# Fitting a helical minibinder to a bacterial methyltransferase

This site on a SAM-dependent methyltransferase from Pseudomonadota poses a problem of mixed chemistry. Aromatic rings that could be shielded from water sit among amides, acids and arginines that need polar partners. A binder has to cover the first kind of surface without stranding the second. Ours is a helical minibinder of 90 residues.

Target sequence: MLTWPAPERNKEPILRVLRPALPARGRVLEIASGTGQHVAHFAAATPQLTWLPSDPERRHRESIQARIEASGLANIASPLDLDVRVRPWPIGHAEAMVCINMIHIAPWQATLALLDEGAKLLPAGGLLYLYGPFRRQGRHTAPSNEAFDADLKRQDPAWGVRNLEDVAAEAATRGFSLQDVVPMPANNLSVLFRAGAGAPAGNASPTQAGGAVAGRGGGGR

Starting binder sequence: SFSDLSVDNFLKNVILYNEYLKLVPEENKEKLDEEQEKAEILILANYERFKRKLEETDKTEEELAEEMIESQQESLQIFIDAVEEILENQ

The predicted pose of the binder on its target:
């Protein structure tokens, strides 16, 4: 069972922002769950929700599974083998989606895939929660994030700290609205998106009337 | 095998990170919160990237590991420098 110091330090600050934004009931998909330290903490705090951890790395899924067993928690499912870029995803519905520290250690296409599949997965008003470092208006929010961005790009030129406005623009084309941007410790942000009412019948225009408002009646909980 | 080599490199980075972190008194570790988070991300990301590069290239495990180890050591050096600065200012 793998354990890192940083998740132990940031899990409470994240939960403080995340918990009030989560739905009253249902399933929450976690993308790139890593060691399972976050999902275990969140599940303990939200017994009314079922958490679906996931990670493309087998060793992480083994750590997640061991942590589930050690916790005695009944509201965490076995981890999915899920790489955001490998479609179709093995899951078709969740009330919320949580992704911590993934989009900057992956190519931009991973962000696009996350948004594409998130728009299909989430009901109207469903939460997409992102956490990590971001640029804002094309600029780093701290010199330490600029240095980190350079390190990421040395590892892989497709990696990097994403510009919040670019992520938000791509999210908007898929029906997401940006609800909130919350400053976090270590020069990170919590970024909260809400899924729009879907119009899945081949919508290619934002001005298209038919099917544009297919909102779920369950938004009230 | 690919799994063994990538695990060995990952463990070396984890050991070095922890050895330097141990040098910092507990009351001063908060000063390193950001550097710790970034180092942990980079250590894990290097491990995952090494695995992907083996699948995407015709290089041997040994050829790729040599390239990746040098890059990983440079990335970890930022964390090491931050620790040494704290120790020098005590």
């Amino acid at each position: 069972m793998l354990t890192w110091p940083a998740p132990e330090r940031n899990k409470e600050p994240i939960l403080r922002v995340l918990r009030p934004a989560l739905p009253a009931r249902g399933r929450v998909l976690e993308i790139a769950s890593g060691t399972g330290q976050h999902v275990a903490h969140f599940a303990a705090a939200t017994p009314q929700l079922t958490w679906l951890p996931s990670d493309p790395e087998r060793r992480h899924r083994e750590s997640i599974q061991a942590r589930i067993e050690a916790s005695g928690l009944a509201n965490i499912a076995s981890p999915l083998d899920l790489d955001v870029r490998v479609r179709p995803w093995p899951i078709g519905h969740a009330e919320a989606m949580v992704c911590i520290n993934m989009i900057h250690i992956a190519p931009w296409q991973a962000t696009l895939a996350l948004l594409d599949e998130g728009a299909k997965l989430l009901p109207a008003g469903g939460l997409l929660y992102l956490y990590g470092p971001f640029r804002r208006q094309g600029r780093h929010t701290a010199p330490s994030n600029e240095a980190f961005d350079a390190d990421l790009k040395r590892q892989d030129p497709a990696w990097g700290v994403r510009n919040l406005e670019d992520v938000a623009a791509e999210a908007a084309t898929r029906g997401f609205s940006l609800q909130d941007v919350v400053p976090m410790p270590a020069n990170n942000l919590s970024v909260l998106f809400r899924a729009g009412a879907g119009a899945p019948a081949g919508n290619a225009s934002p001005t298209q009337a038919g099917g544009a408002v297919a909102g779920r009646g369950g938004g009230g909980r | 095998s690919f799994s063994d080599l990538s695990v060995d490199n990952f463990l070396k980075n984890v050991i070095l990170y922890n050895e330097y972190l141990k040098l910092v008194p507990e009351e001063n570790k908060e000063k390193l919160d950001e550097e710790q988070e970034k180092a942990e991300i980079l250590i894990l990301a290097n491990y995952e990237r090494f695995k992907r590069k083996l699948e995407e290239t015709d290089k041997t495990e040994e050829e790729l590991a040599e390239e990746m180890i040098e890059s990983q050591q440079e990335s970890l050096q930022i964390f090491i420098d931050a620790v040494e600065e704290i120790l020098e200012n005590q």

All structures and outcomes here are computer predictions, and none has been measured.

Binder helix 2 supplies most of the starting interface, running from the target's Arg9 past its Phe148 to its Trp159. Helix 1 leans on target Trp4, and helix 3 reaches target Gln155. Each mutant is compared with the reference, meaning the best design up to that point.

## The polar side chains of helix 2

Predicted affinity for the target after Glu48Arg is improved. The binder's original glutamate sits close to target Glu57, placing like charges together. Arginine removes that pairing and forms a salt bridge with target Asp55, while binder Arg52 gains one with target Asp156. Although some contacts loosen elsewhere, the likely lesson is that this acidic patch suits a positive side chain. The mutant becomes the reference.

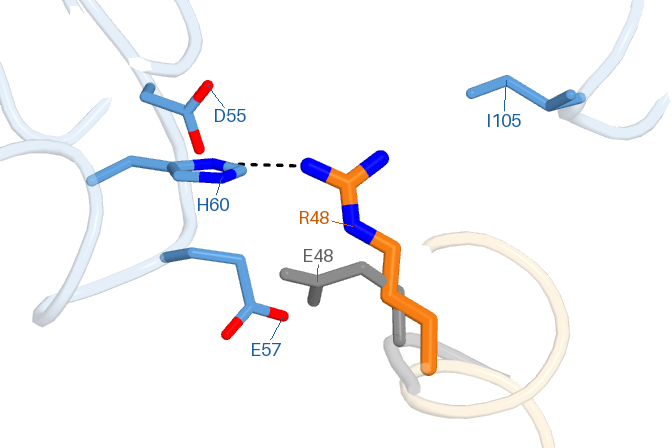
Glu48Arg beside target Asp55, Glu57 and His60, with the old side chain in gray, the new one in orange and target residues in blue. These views use one predicted model apiece and draw its polar contacts as dashes; the discussion ignores those that don't recur across predictions.

Carrying Glu34Asn+Arg49Ser, the binder is expected to attach to the target less firmly. Binder Glu34 hydrogen-bonds to target Ser144 and Asn187 and lies against Ala186, whereas the shorter asparagine keeps only the bond to Ser144. Farther along the helix, serine touches target Trp159 but gives up the arginine's hydrogen bond to the backbone of target Gln155. Both edits reduce reach, and we cannot apportion the loss between them. Neither is kept.

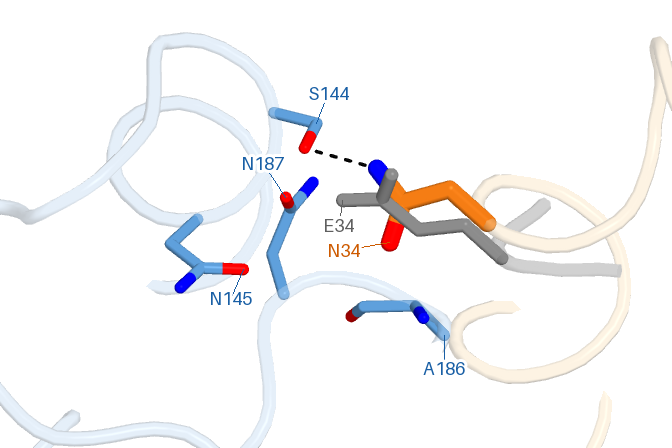
Glu34Asn with target Ser144, Asn145, Ala186 and Asn187.

Modelled binding under Glu40Leu is severely impaired. Binder Glu40 rests against target Trp4 and Ala6 and hydrogen-bonds to the backbone of Ala6. Leucine offers nonpolar surface but cannot accept a hydrogen bond, so it may leave that backbone without a partner. The mutant cannot be placed reliably on the target, which limits any explanation to the old contacts. Glu40 stays.

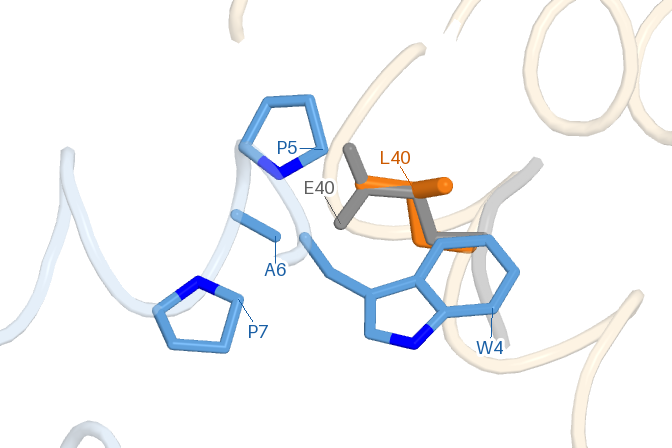
Glu40Leu with target Trp4, Pro5, Ala6 and Pro7.

## Around the target's Gln155 and Phe148

Following Leu44Val+Asn46Ile, the complex shows improved binding in the prediction. Binder Leu44 lies against target His60, while its valine replacement meets target Trp4. At binder position 46, an asparagine that only grazes target Gln155 gives way to an isoleucine that settles against it. Glutamine has methylene groups behind its amide, so a nonpolar neighbor is chemically reasonable. Binder Val14 and Gln36 also pick up target Pro5, although Glu37 loses its hydrogen bond to target Asn101. The gain belongs to the pair, and both edits enter the reference.

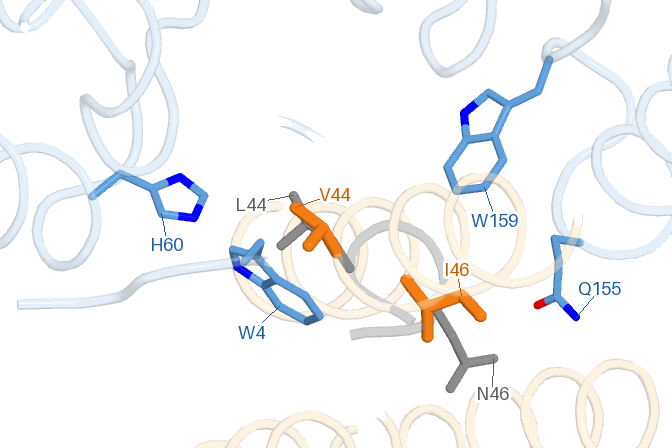
Leu44Val+Asn46Ile with target Trp4, His60, Gln155 and Trp159.

After Ser71Tyr, computed affinity is sharply reduced. Ser71, on binder helix 3, hydrogen-bonds to target Gln155 in the reference. Tyrosine touches the same residue but makes no such bond, and binder Arg49 loses a hydrogen bond to Gln155 as well. The large ring probably disturbs a polar arrangement that the small serine fits. The edit is dropped.

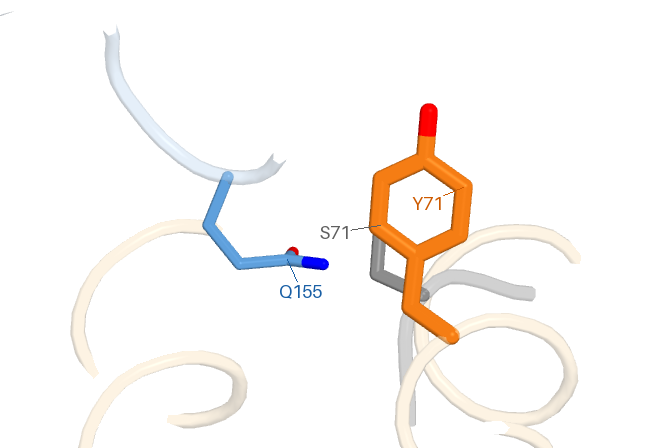
Ser71Tyr beside target Gln155.

With Ile46Leu, the binder is predicted to hold the target much less firmly. Both isomers lie against target Gln155, so the local contact does not explain the size of the change. Elsewhere, binder Leu42 leaves target Leu152, and binder Val14 and Gln36 leave target Pro5. Isoleucine branches nearer the backbone than leucine, and that shape may influence how the whole helix sits. Ile46 is retained.

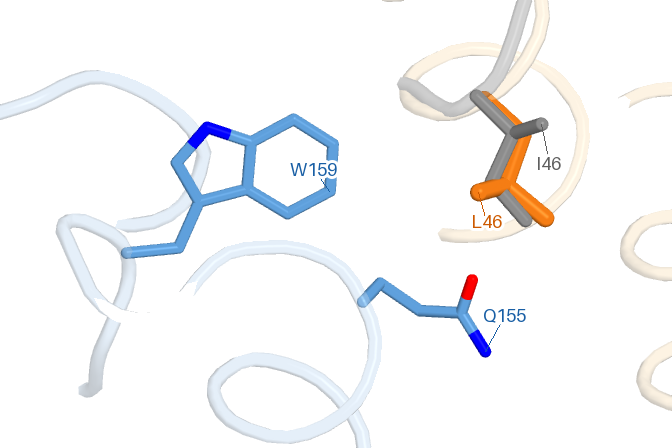
Ile46Leu with target Gln155 and Trp159.

Binding under Gln36Ile+Leu42Asp is predicted to be greatly weakened. In the reference, binder Gln36 touches target Pro5 and hydrogen-bonds to Arg9, a bond that isoleucine cannot make. Binder Leu42 nestles against target Phe148, Asp151 and Leu152, where aspartate would put a negative charge beside nonpolar groups and another acid. Either change could be costly, but they are made together and no trustworthy arrangement of the complex emerges. Both are discarded.

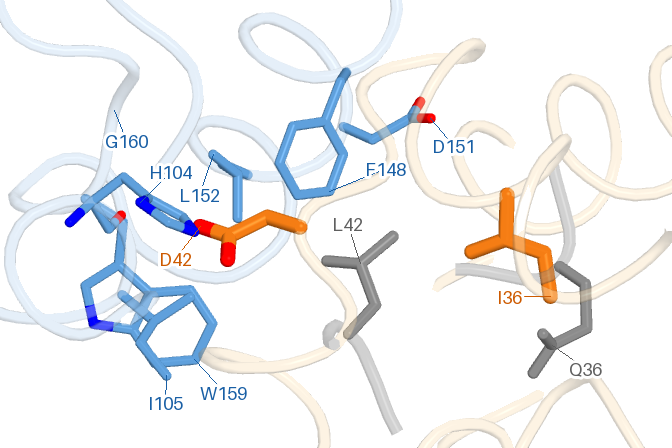
Gln36Ile+Leu42Asp, laid onto the earlier design's pose, with target residues including Phe148, Asp151, Leu152 and Trp159.

## The margins of the interface

Following Glu55Lys, the modelled complex shows greatly improved binding. Neither side chain at this position on binder helix 2 keeps a lasting contact with the target, and the only addition is distant, between binder Tyr17 and target Pro5. The contacts therefore do not account for the gain. One possibility is electrostatic: the binder is rich in acids, and this end of the helix lies toward the target's Asp55, Glu57 and Asp156. An effect within the binder itself is also possible. Lys55 joins the reference.

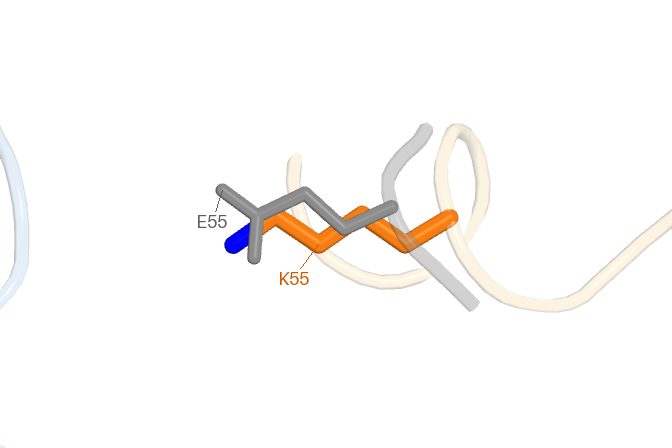
Glu55Lys, with no target residue close enough to be drawn.

Expected affinity after Ser3Asp+Ser6Tyr is reduced. On binder helix 1, Ser3 uses its backbone to hydrogen-bond to target Arg59, and Ser6 has no regular partner. The new aspartate forms a salt bridge with target Arg58 and touches Arg59, while the tyrosine hydrogen-bonds to target His60. However, binder Val14 loses target Pro5, and binder Tyr17 loses its hydrogen bond to target Arg9. New contacts at the tip of the helix seem to come at the expense of those farther along. The reference is unchanged.

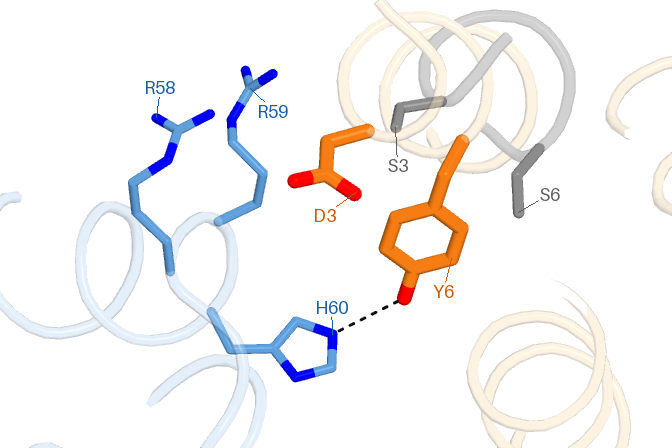
Ser3Asp+Ser6Tyr with target Arg58, Arg59 and His60.

## The middle of helix 2

Carrying Leu42Met+Arg49Lys, the binder should attach less firmly, according to the prediction. Methionine keeps the leucine's contacts with target Phe148, Asp151 and Leu152 and extends to Gln155. Lysine reproduces the arginine's hydrogen bonding to target Gln155 and its contact with Trp159. The visible losses are on binder helix 1, where Asp4, Val14 and Tyr17 give up their links to target Arg59, Pro5 and Arg9, respectively. This suggests a small shift of the whole binder. The pair is set aside.

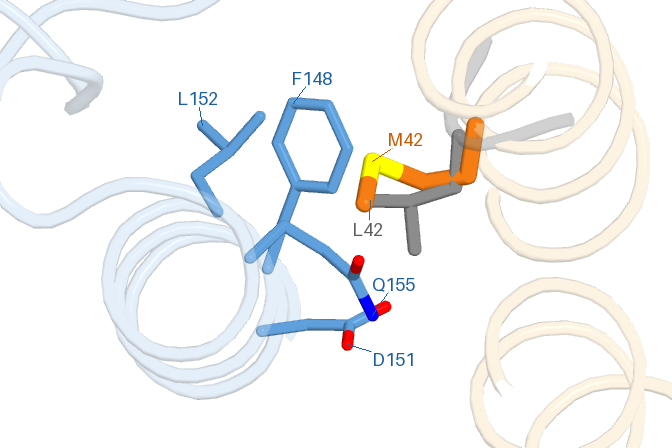
The Leu42Met edit of this pair, with target Phe148, Asp151, Leu152 and Gln155.

Under Leu42Met alone, computed binding is strongly impaired. Methionine again covers the leucine's patch and reaches target Gln155, and the same helix 1 links disappear. A longer, more flexible chain may fit this patch less well than compact, branched leucine, even though it touches more of the target. The penalty is greater than it is with Arg49Lys present, a warning that effects need not add up. Leu42 stays.

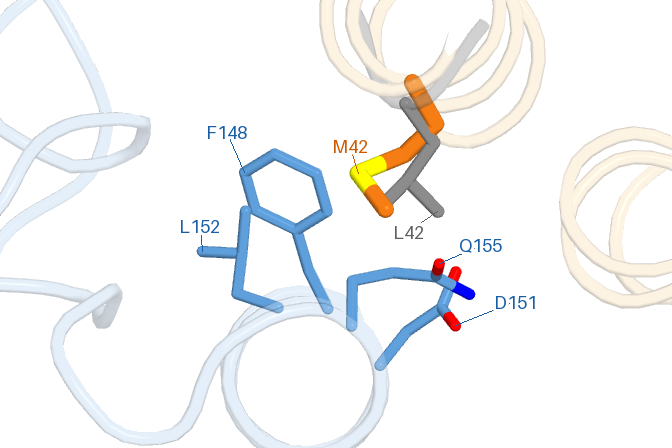
Leu42Met with target Phe148, Asp151, Leu152 and Gln155.

Following Ala45Gly, the complex shows weaker predicted binding. The methyl group of binder Ala45 tucks against target Ile105 and Trp159, which glycine scarcely reaches. Removing it probably leaves a small gap on a nonpolar surface, and glycine also tends to destabilize helices. Binder Phe10 loses target Trp4 too. The alanine is kept.

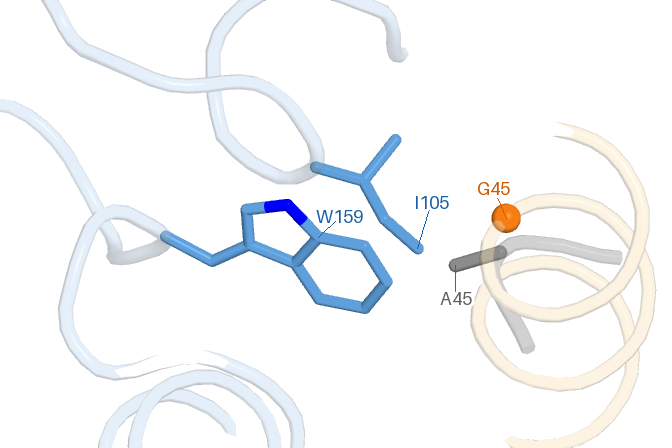
Ala45Gly with target Ile105 and Trp159.

Modelled affinity after Tyr47Phe falls steeply. Binder Tyr47 only brushes target Glu57 and Arg59, whereas phenylalanine sits against Glu57. Meanwhile binder Val14 and Gln36 lose target Pro5, and binder Tyr17 loses its bond to target Arg9. The hydroxyl may suit these charged surroundings better than a bare ring, but it makes no evident hydrogen bond to the target, so the cause is uncertain. Tyr47 remains.

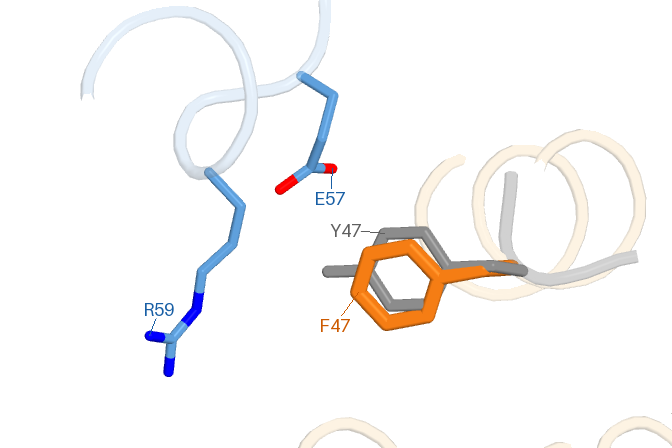
Tyr47Phe with target Glu57 and Arg59.

With Arg49Lys alone, the binder is expected to attach far less firmly. Lysine still hydrogen-bonds to target Gln155 and touches Trp159, so the local contacts offer little explanation. Binder Lys38 loses its bond to the backbone of target Ser144, and helix 1 again slips from target Pro5 and Arg9. Arginine's broad, flat guanidinium may hold a geometry that neither lysine nor the earlier serine can match. Like Leu42Met, this edit fares worse alone than in their combination, and it is not adopted.

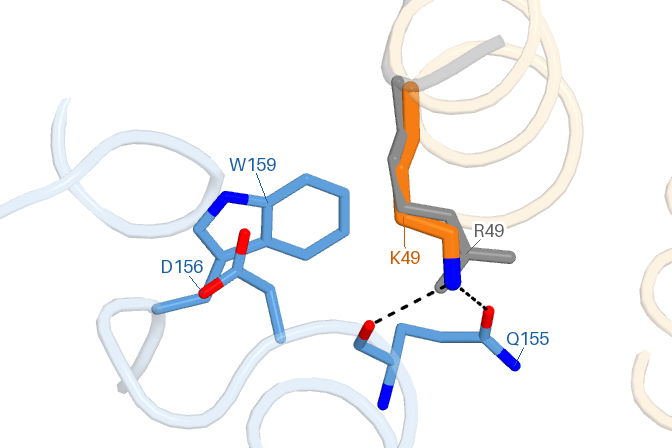
Arg49Lys with target Gln155, Asp156 and Trp159.

## Helix 1 and the target's Trp4 and Arg59

Predicted binding under Phe10Ala is impaired. Binder Phe10 rests its ring against target Trp4, while alanine makes no consistent contact with the target. Binder Tyr17 also lets go of target Pro5 and Arg9. The aromatic pairing plausibly shields Trp4 and helps position helix 1, so the reference keeps Phe10.

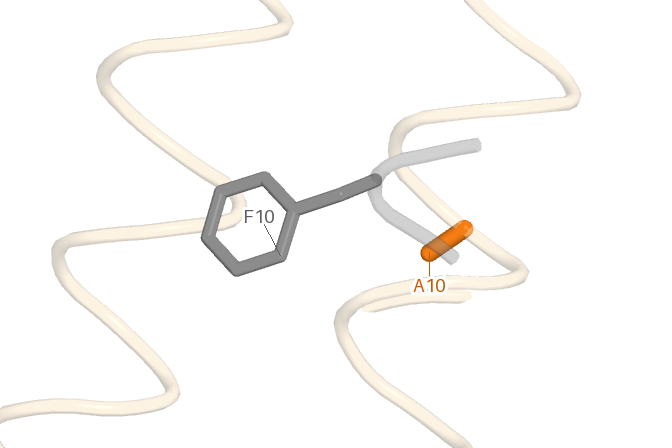
Phe10Ala, with the old binder laid onto the new pose and no target residue close enough to be drawn.

Following Ser6Tyr alone, the computed complex shows much weaker binding. Where binder Ser6 has no regular partner, tyrosine now lies against target Trp4, rather than bonding to His60 as it does alongside Ser3Asp. Binder Asp4 loses its salt bridge with target Arg59, and binder Val14 and Tyr17 both leave target Pro5. In either setting, the bulky ring appears to draw helix 1 out of place. The milder loss in the pair suggests that Ser3Asp partly compensates. Ser6 is retained.

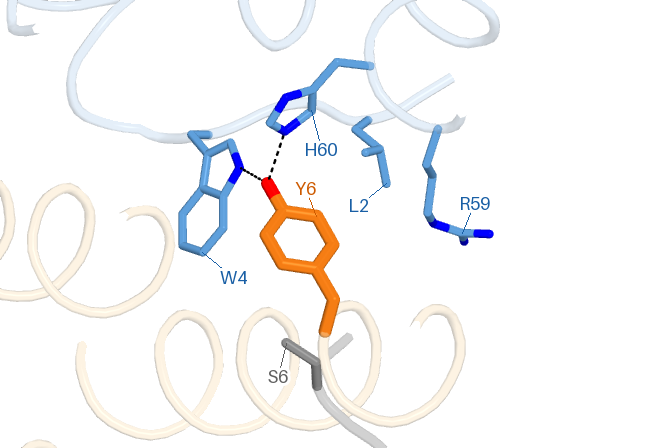
Ser6Tyr with target Leu2, Trp4, Arg59 and His60.

Affinity after Val7Glu is predicted to be greatly reduced. Binder Val7 makes only glancing contact with target Leu2 and Arg59, whereas glutamate forms salt bridges with target Arg58 and Arg59. Yet binder Asp4 loses its own bridge to Arg59, binder Phe10 leaves target Trp4, and binder Val14 leaves target Pro5. Exposed ion pairs must compete with water, and these probably fail to repay the lost packing. The edit is dropped.

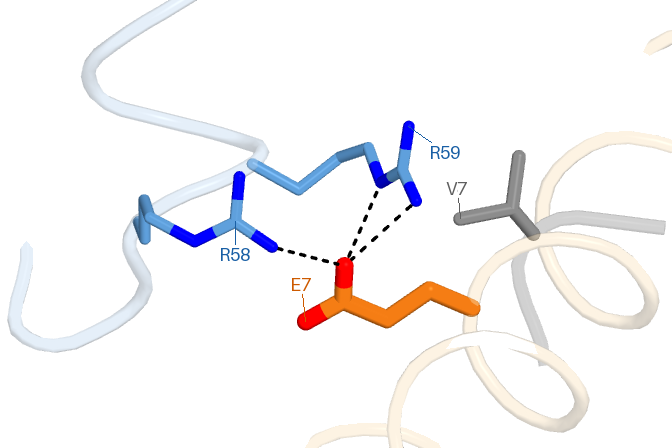
Val7Glu with target Arg58 and Arg59, the old binder laid onto the new pose.

## The interface as a whole

The best design overall carries Leu44Val+Asn46Ile+Glu48Arg+Glu55Lys. It is predicted to bind far better than the starting design, and its interface is modelled with confidence.

Final binder sequence: SFSDLSVDNFLKNVILYNEYLKLVPEENKEKLDEEQEKAEILIVAIYRRFKRKLKETDKTEEELAEEMIESQQESLQIFIDAVEEILENQ

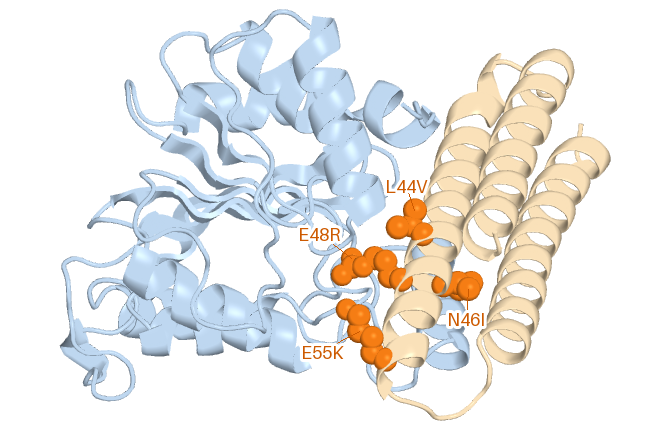
The whole final complex, with the target pale blue, the binder pale orange and side chains that differ from the start as orange spheres.

The predictions favor a binder whose helix 2 presents closely fitted nonpolar side chains: Leu42 against the target's Phe148 and Leu152, Ala45 against its Ile105 and Trp159, and Ile46 against its Gln155. Val44 is supported only in combination with Ile46. Around this core they favor polar groups of the right reach, with binder Glu40 at the backbone of target Ala6, and binder Arg49 and Ser71 by target Gln155. Binder Glu34 and Gln36 also make hydrogen bonds, though neither was changed alone.

Toward the target's acidic patch, the predictions prefer positive residues to glutamate at binder positions 48 and 55, even though neither keeps a steady target contact in the final design. They also prefer tyrosine at binder position 47. On helix 1, they favor keeping Phe10 on target Trp4, with Val14 and Tyr17 on target Pro5.

They argue against bulky rings at binder positions 6 and 71, an acid at 7, glycine at 45 and leucine in place of Glu40. Even conservative swaps at 42, 46, 47 and 49 are predicted to be costly. A new contact is best judged by what it displaces elsewhere along the interface.